# Changing a minibinder against a dTDP-4-dehydrorhamnose 3,5-epimerase family protein

The target is a dTDP-4-dehydrorhamnose 3,5-epimerase family protein from Lactobacillales.

Target sequence: AEGKLQNNVSFSRKNVLRGLHAEPWDKYTSVADNGKVLGTWVDLREGETFGNIYQTVIDASKGIFVPRGVANGFQVLSDTVSYSYLVNDYWALELKPKYAFVNYSDPELGIEWENLEEAEVSEADKHHPLLKDVKPLKKEDLE

Starting binder: MEKVSKEEKEKIIKEKFIVIPDDPVKSVEILEAVKKNGKYFVRIEVKRKDGRKVEFDPEININ

The predicted pose of the binder on its target:
Amino acid sequence: AEGKLQNNVSFSRKNVLRGLHAEPWDKYTSVADNGKVLGTWVDLREGETFGNIYQTVIDASKGIFVPRGVANGFQVLSDTVSYSYLVNDYWALELKPKYAFVNYSDPELGIEWENLEEAEVSEADKHHPLLKDVKPLKKEDLE
Amino acid sequence: MEKVSKEEKEKIIKEKFIVIPDDPVKSVEILEAVKKNGKYFVRIEVKRKDGRKVEFDPEININ
């Protein structure tokens, strides 16, 4: 194993909202500058926790371990933010792509975003399935 | 660069390394840590309940 980490950084302006994306690898997500986001996570793993939601504000003083199969999203609260996630590169090389997505605005989720009226959302993120239409991620697909 | 005490390592894990509920984490260990210019530079090992280990090397603001 190489043990080398991949750091993926995106730059976004206030009210940009991204998500919700579940990837088949573990990652550590954080803010890489003096920015601030409302982080949001929705569990898409098959089982009793499917659909569970966690939200917290993060800045550069803390970060979040996001297990594979948990969908990740955020809304930018500061004027700008550099949002980072670290993945172990040997995990990325061996994993089959078992991505899942869920719609940020699904009324059954009832996610309380900071500012939906001014949210800037990509076309792709507007069209993710509602939770009822998401196929829960099986344990064997996340191994 | 300054050493990070055992008590500081415990606070980093408790307060700065957030694990979402219902997660697959068995334990978190700081393998190395130093502090400089208001930041912690850490190497963190996460042991999963399934026996796998992952490592990250984040920089985390002290305040």
């Amino acid at each position: 194993a190489e043990g080398k980490l991949q750091n993926n950084v995106s730059f976004s302006r206030k009210n940009v909202l991204r998500g919700l994306h579940a990837e088949p690898w573990d990652k550590y997500t954080s803010v890489a500058d003096n920015g601030k986001v409302l982080g949001t996570w929705v569990d898409l793993r098959e089982g009793e926790t499917f659909g569970n939601i966690y939200q917290t504000v993060i800045d550069a003083s803390k970060g979040i371990f996001v297990p594979r199969g948990v969908a990740n999203g955020f809304q930018v609260l500061s004027d700008t933010v550099s949002y980072s996630y670290l993945v172990n590169d040997y995990w990325a090389l061996e994993l089959k792509p078992k991505y899942a997505f869920v719609n940020y605005s699904d009324p059954e989720l009832g996610i309380e975003w900071e500012n939906l009226e001014e949210a800037e959302v990509s076309e792709a993120d507007k069209h993710h399935p509602l939770l009822k239409d998401v196929k829960p991620l099986k344990k064997e697909d996340l191994e | 660069m300054e050493k990070v005490s055992k008590e500081e390592k415990e606070k980093i894990i408790k307060e700065k390394f957030i694990v979402i509920p219902d997660d697959p984490v068995k334990s978190v260990e700081i393998l190395e840590a130093v502090k400089k210019n208001g930041k912690y530079f850490v190497r963190i090992e996460v042991k999963r309940k399934d026996g796998r280990k992952v490592e990250f090397d984040p920089e985390i603001n002290i305040n």

Every structure and effect described here comes from computational prediction, not measurement.

## 1. Glu15 to Asn

Binder Glu15, in the helix, only grazes target Lys62. The Asn mutant's predicted interaction loses strength against the starting design. Asn grazes the same lysine, but binder Lys16 loses its hydrogen bond to the target's Ser61 backbone. Asn suits helices less well and may unsettle its neighbour.

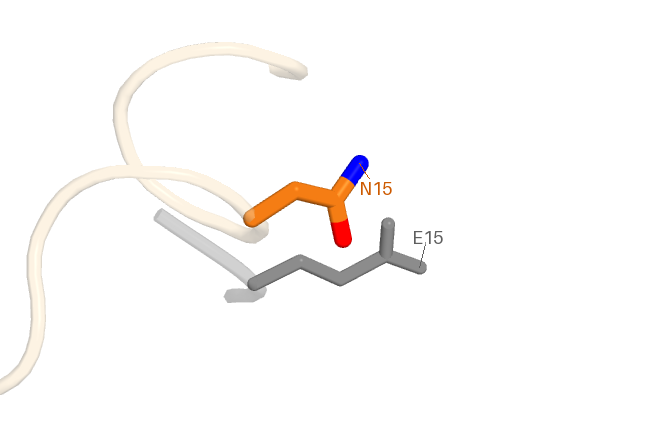
Glu15 to Asn, with the old side chain gray and the new one orange; target residues, blue in these close-ups, are too distant to appear here. Dashes in these pictures mark polar contacts in a single prediction; the description keeps to bonds found in a majority of the models.

## 2. Ile60 to Thr

Binder Ile60 rests against target Ser61. With Thr, binding is predicted to be far looser, and the model finds no reliable placement for the binder. A smaller, polar side chain may weaken this contact or the binder's own packing.

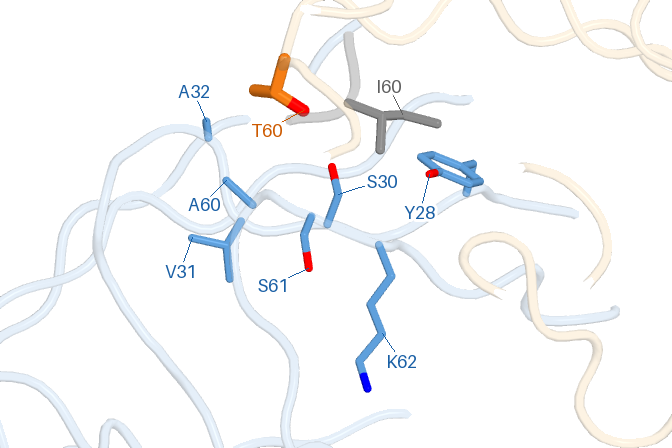
Ile60 to Thr, overlaid on the earlier pose, near target Ala60, Ser61 and Lys62.

## 3. Phe17 to Tyr and Arg48 to Phe

Binder Phe17 lies against target Tyr28 and Phe65, while binder Arg48 forms a salt bridge with target Asp26, close to target Arg68. The pair leaves the predicted hold much looser, with no dependable pose. Either a hydroxyl among the aromatic rings or the loss of the charge pair could be responsible.

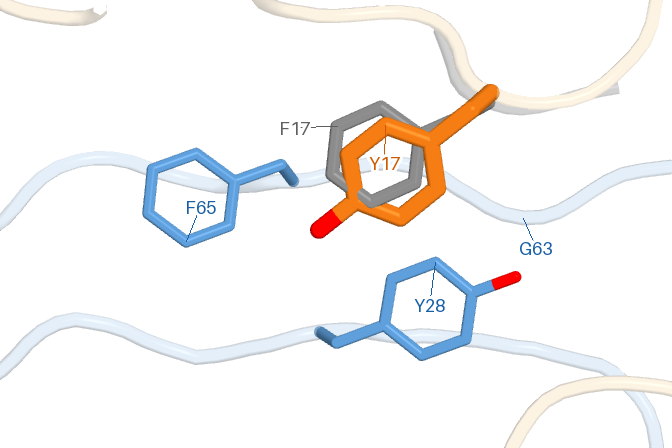
Phe17 to Tyr, with target Tyr28, Gly63 and Phe65.

## 4. Phe56 to Tyr

Binder Phe56 sits among target Lys27, Tyr28, Phe65 and Leu86. After the change to Tyr, the binder is expected to bind more loosely. The ring trades Lys27 for target Leu5, and binder Lys16 loses contacts with target Ser61 and Lys62. This largely nonpolar site probably accommodates a hydroxyl poorly.

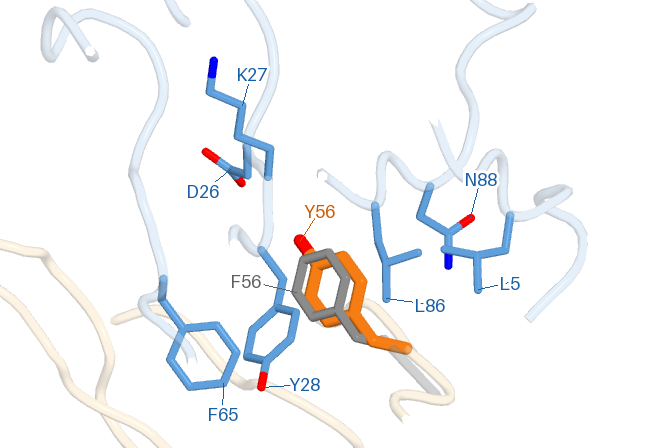
Phe56 to Tyr, among target Leu5, Lys27, Tyr28, Phe65 and Leu86.

## 5. Phe17 to Asn

Binder Phe17, the ring touching target Tyr28 and Phe65, now changes alone. Introducing Asn severely impairs predicted binding, and the binder's position becomes uncertain. A small amide presumably cannot replace the nonpolar surface that Phe offers those rings.

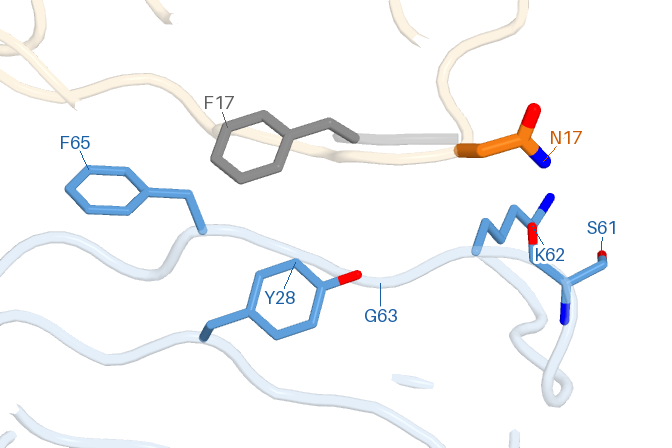
Phe17 to Asn, overlaid on the earlier pose, beside target Tyr28 and Phe65.

## 6. Glu15 to Gly

Binder Glu15 has only its glancing contact with target Lys62. The Gly mutant's computed interaction loses a great deal of strength, and no convincing pose emerges. So faint a contact cannot explain this. Gly is an even poorer helix former than Asn, so both results may reflect a destabilized helix.

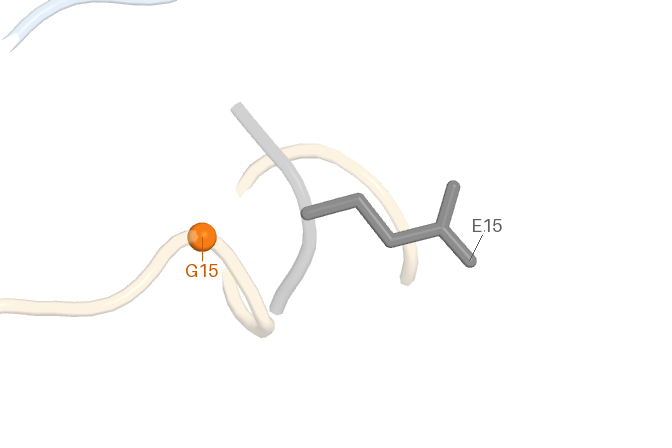
Glu15 to Gly, overlaid on the earlier pose, with no target residue near enough to draw.

## 7. Pro58 to His

Binder Pro58, in a loop, leans on target Tyr28. His is predicted to bind far more loosely than the starting design, with no trustworthy placement. Proline probably both shapes the loop and gives the tyrosine a compact nonpolar partner.

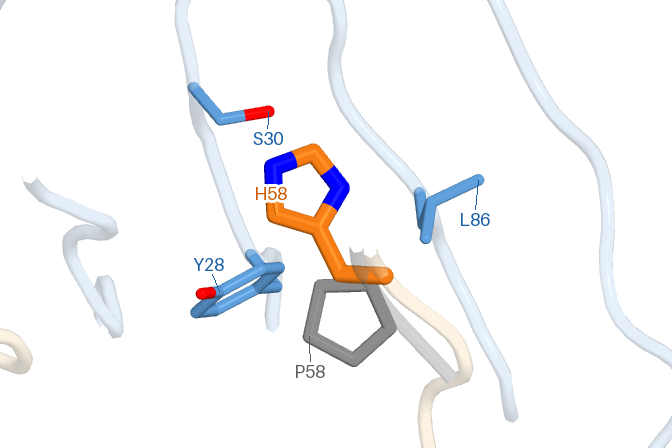
Pro58 to His, near target Tyr28, Ser30 and Leu86.

## 8. Pro21 to Ala and Glu55 to Tyr

Binder Pro21 touches target Tyr54 from a loop, and Glu55, on a strand, brushes target Leu5 and Asn88. Together the changes leave the predicted hold much tighter, and this mutant becomes the best design so far.

Ala21 keeps the Tyr54 contact, and Tyr55 meets target Glu2. Binder Ile20 gains a backbone hydrogen bond with target Phe65, and binder Asp23 forms a salt bridge with target Arg45, replacing a hydrogen bond from binder Asp22. Removing proline may let the loop extend the pairing between binder and target strands, though neither change is tested alone.

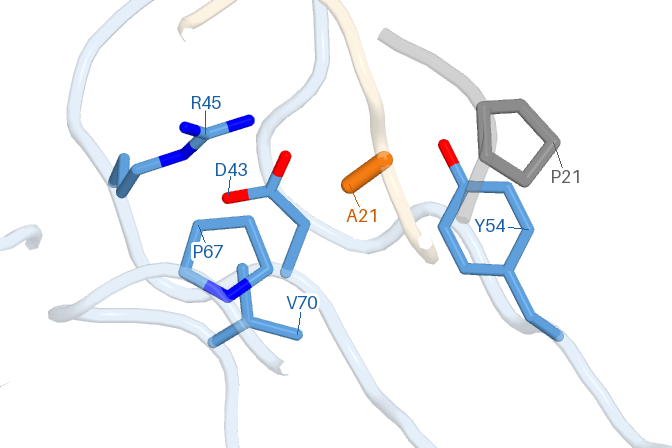
Pro21 to Ala, with target Arg45, Tyr54 and Pro67.

## 9. Phe56 to Tyr in the new background

Binder Phe56 still contacts target Lys27, Tyr28, Phe65 and Leu86. With Tyr, the binder is expected to bind more loosely than the best design so far. The ring again leaves Lys27, this time reaching target Asn88, which supports the idea that the hydroxyl shifts its fit.

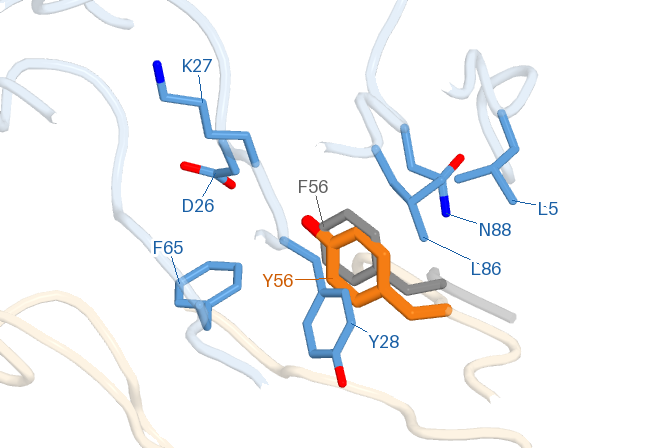
Phe56 to Tyr, among target Lys27, Tyr28, Phe65, Leu86 and Asn88.

## 10. Lys16 to Arg and Ile18 to Asn

Binder Lys16 hydrogen-bonds to the target backbone at Ser61 and Gly63. Binder Ile18 touches target Lys62 and Ile64 and pairs its backbone with Gly63 and Phe65. The two changes have no clear effect on predicted binding and are not kept. All these hydrogen bonds survive, suggesting that Arg can stand in for Lys and that position 18 works mainly through its backbone.

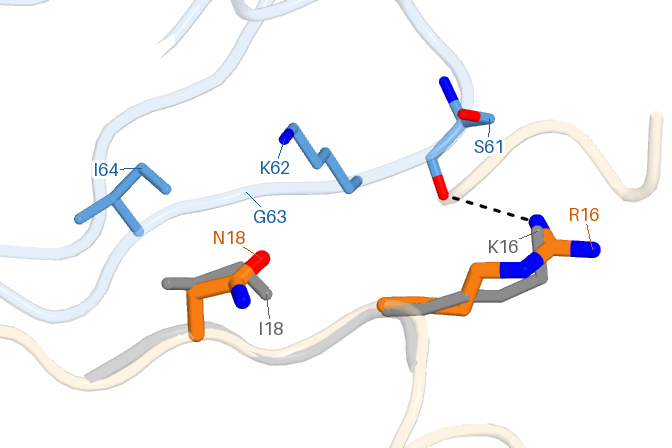
Lys16 to Arg and Ile18 to Asn, along target Ser61, Lys62, Gly63 and Ile64.

## 11. Pro24 to Ala

Binder Pro24 sits in a loop against target Pro67. The Ala mutant's predicted interaction gains strength over the best design so far, and the change is carried forward. Ala keeps that contact. Elsewhere, binder Glu15 gains a backbone hydrogen bond to target Lys62, and binder Asp50 meets target Glu143 despite their like charges. A freer loop may let the binder settle better, but the local contacts do not show why.

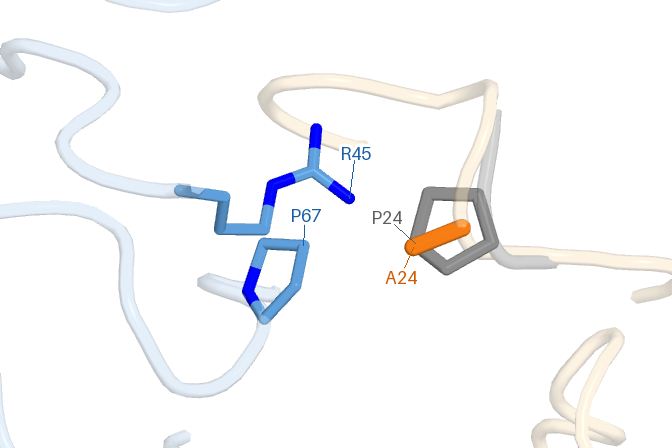
Pro24 to Ala, with target Arg45 and Pro67.

## 12. Val46 to Ile and Val54 to Leu

Binder Val46 touches target Phe65, and binder Val54 touches target Asn88. Predicted binding is about indistinguishable from the best design so far, which stands. Ile46 retains its contact and Leu54 adds target Asp26 and Phe65, but binder Lys16 loses its bond to target Ser61. Gains and losses may cancel.

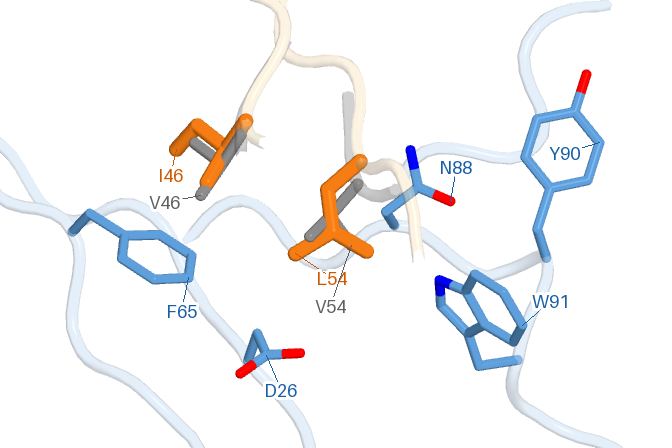
Val46 to Ile and Val54 to Leu, with target Asp26, Phe65 and Asn88.

## 13. Glu45 to Lys

Binder Glu45, on a strand, has no lasting contact with the target. Lys leaves the predicted hold about as it was and is not kept. It makes no steady contact either, which probably explains why reversing the charge matters so little.

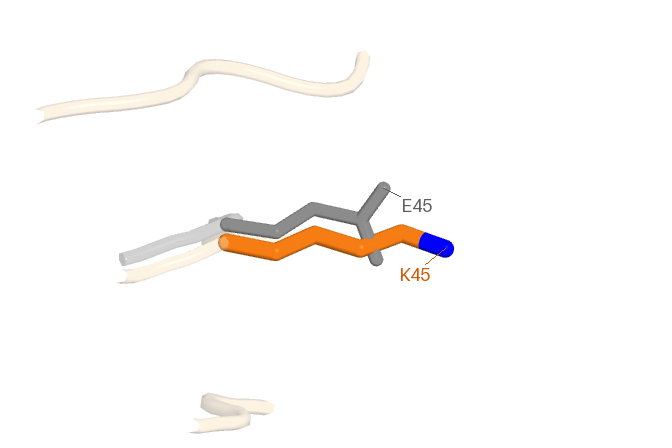
Glu45 to Lys, with no target residue close enough to show.

## 14. Lys16 to Tyr

Binder Lys16 bonds to the target backbone at Ser61 and Gly63. After the change to Tyr, the binder is expected to bind more loosely. Tyr hydrogen-bonds to target Tyr28 instead of Ser61, while binder Ile60 and Asn61 lose contacts with the target's Ala60–Ser61 loop. The ring may crowd out the binder's tail.

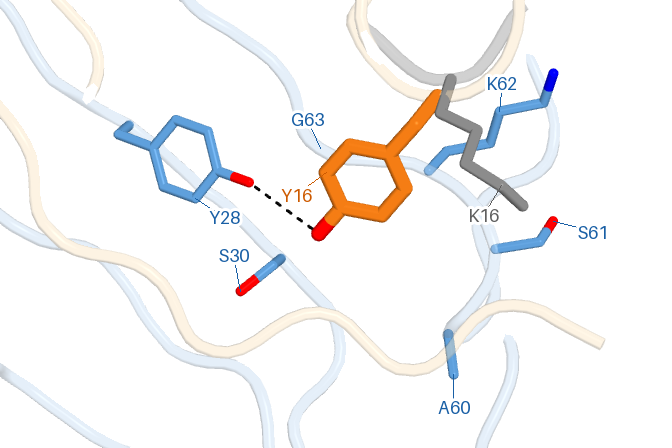
Lys16 to Tyr, with target Tyr28, Ala60, Ser61, Lys62 and Gly63.

## 15. Val54 to Ser and Asp57 to Asn

Binder Val54 rests on target Asn88, while binder Asp57 has no consistent partner. Introduced together, the changes impair predicted binding. Ser54 gains a hydrogen bond to target Asp26 and Asn57 skims target Leu86, but binder Arg48 no longer packs against Asp26. Ser may disturb that pairing or support the strand less well, though Asn57 could also contribute.

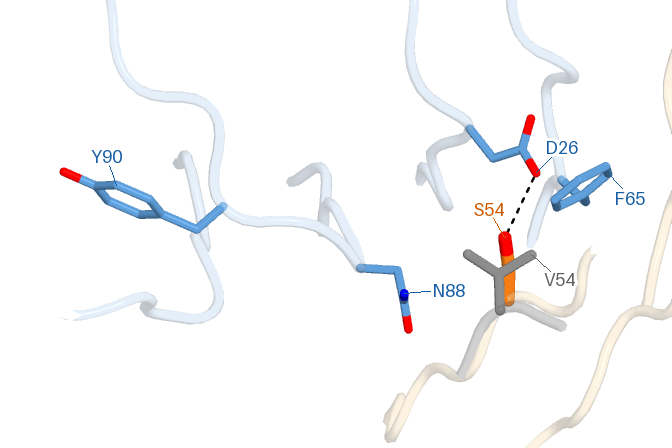
Val54 to Ser, with target Asp26, Phe65 and Asn88.

## 16. Ile44 to Leu and Val46 to Ile

Binder Ile44 just reaches target Tyr28, and binder Val46 contacts target Phe65. This mutant's predicted interaction keeps about the strength of the best design so far, and it is set aside. Leu44 meets Tyr28 more fully and Ile46 stays on Phe65, but binder Phe17 slips off Phe65. The contacts seem to be redistributed without net benefit.

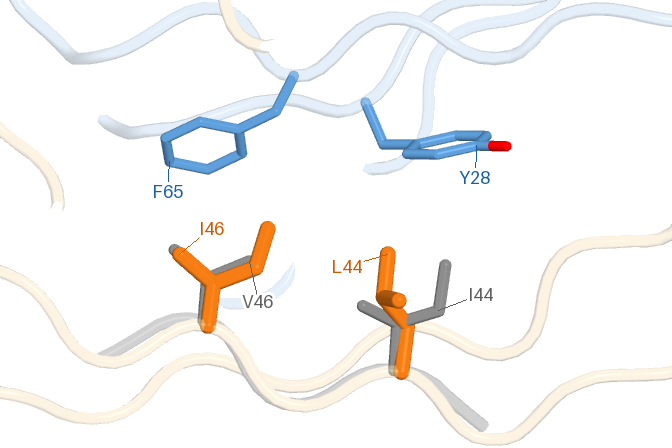
Ile44 to Leu and Val46 to Ile, facing target Tyr28 and Phe65.

## 17. Val19 to Leu and Asp22 to Ser

Binder Val19 lies against target Phe65, and binder Asp22 now has no stable contact. Predicted binding is much the same, and neither change is kept. Leu19 still touches Phe65 and Ser22 remains unengaged, so the chemistry at the interface probably differs little.

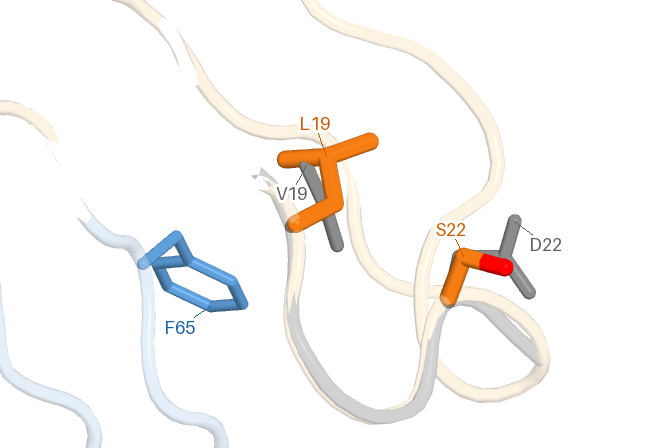
Val19 to Leu and Asp22 to Ser, with target Phe65.

## 18. Lys16 to Met and Pro58 to Glu

Binder Lys16 hydrogen-bonds to the target's Ser61 backbone, and binder Pro58 contacts target Tyr28. The pair leaves the predicted hold far looser than in the best design so far. Met cannot donate that hydrogen bond, and Glu58 puts a charge against target Tyr28 and Leu86. Either could be costly, as both positions also fared poorly in single mutants.

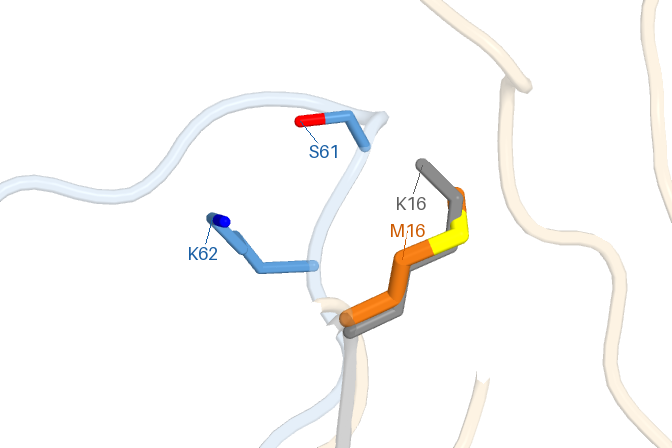
Lys16 to Met, beside target Ser61 and Lys62.

## What this target wants from a binder

The best design overall is mutant 11, carrying Pro21 to Ala, Pro24 to Ala and Glu55 to Tyr. Its interface is confidently modelled, and it is predicted to bind far better than the starting design.

Final binder: MEKVSKEEKEKIIKEKFIVIADDAVKSVEILEAVKKNGKYFVRIEVKRKDGRKVYFDPEININ

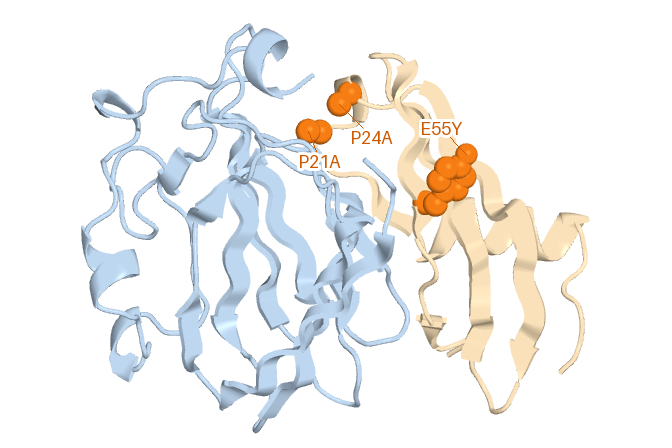
The final complex, with the target pale blue, the binder pale orange and the changed side chains as orange spheres.

The predictions favor backbone pairing of binder residues 16, 18 and 20 with target Gly63 and Phe65, alongside nonpolar cover for target Tyr28, Phe65 and Leu86. On the binder, that cover calls for Phe at 17 and 56 and Pro at 58, while modest aliphatic swaps at 19, 44, 46 and 54 appear neutral.

At the edges, they favor Lys or Arg at binder position 16 to bond with target Ser61, Ile at 60, and helix-compatible Glu at 15. Binder Asp23 and Arg48 supply salt bridges to target Arg45 and Asp26, though neither is tested alone. Ala is preferred to Pro at binder position 24, and Ala21 with Tyr55 is favored as a pair.

The changes to avoid, on these predictions, are polar substitutions at binder positions 17, 56, 58 and 60, a bulky ring at 16, and poor helix formers at 15.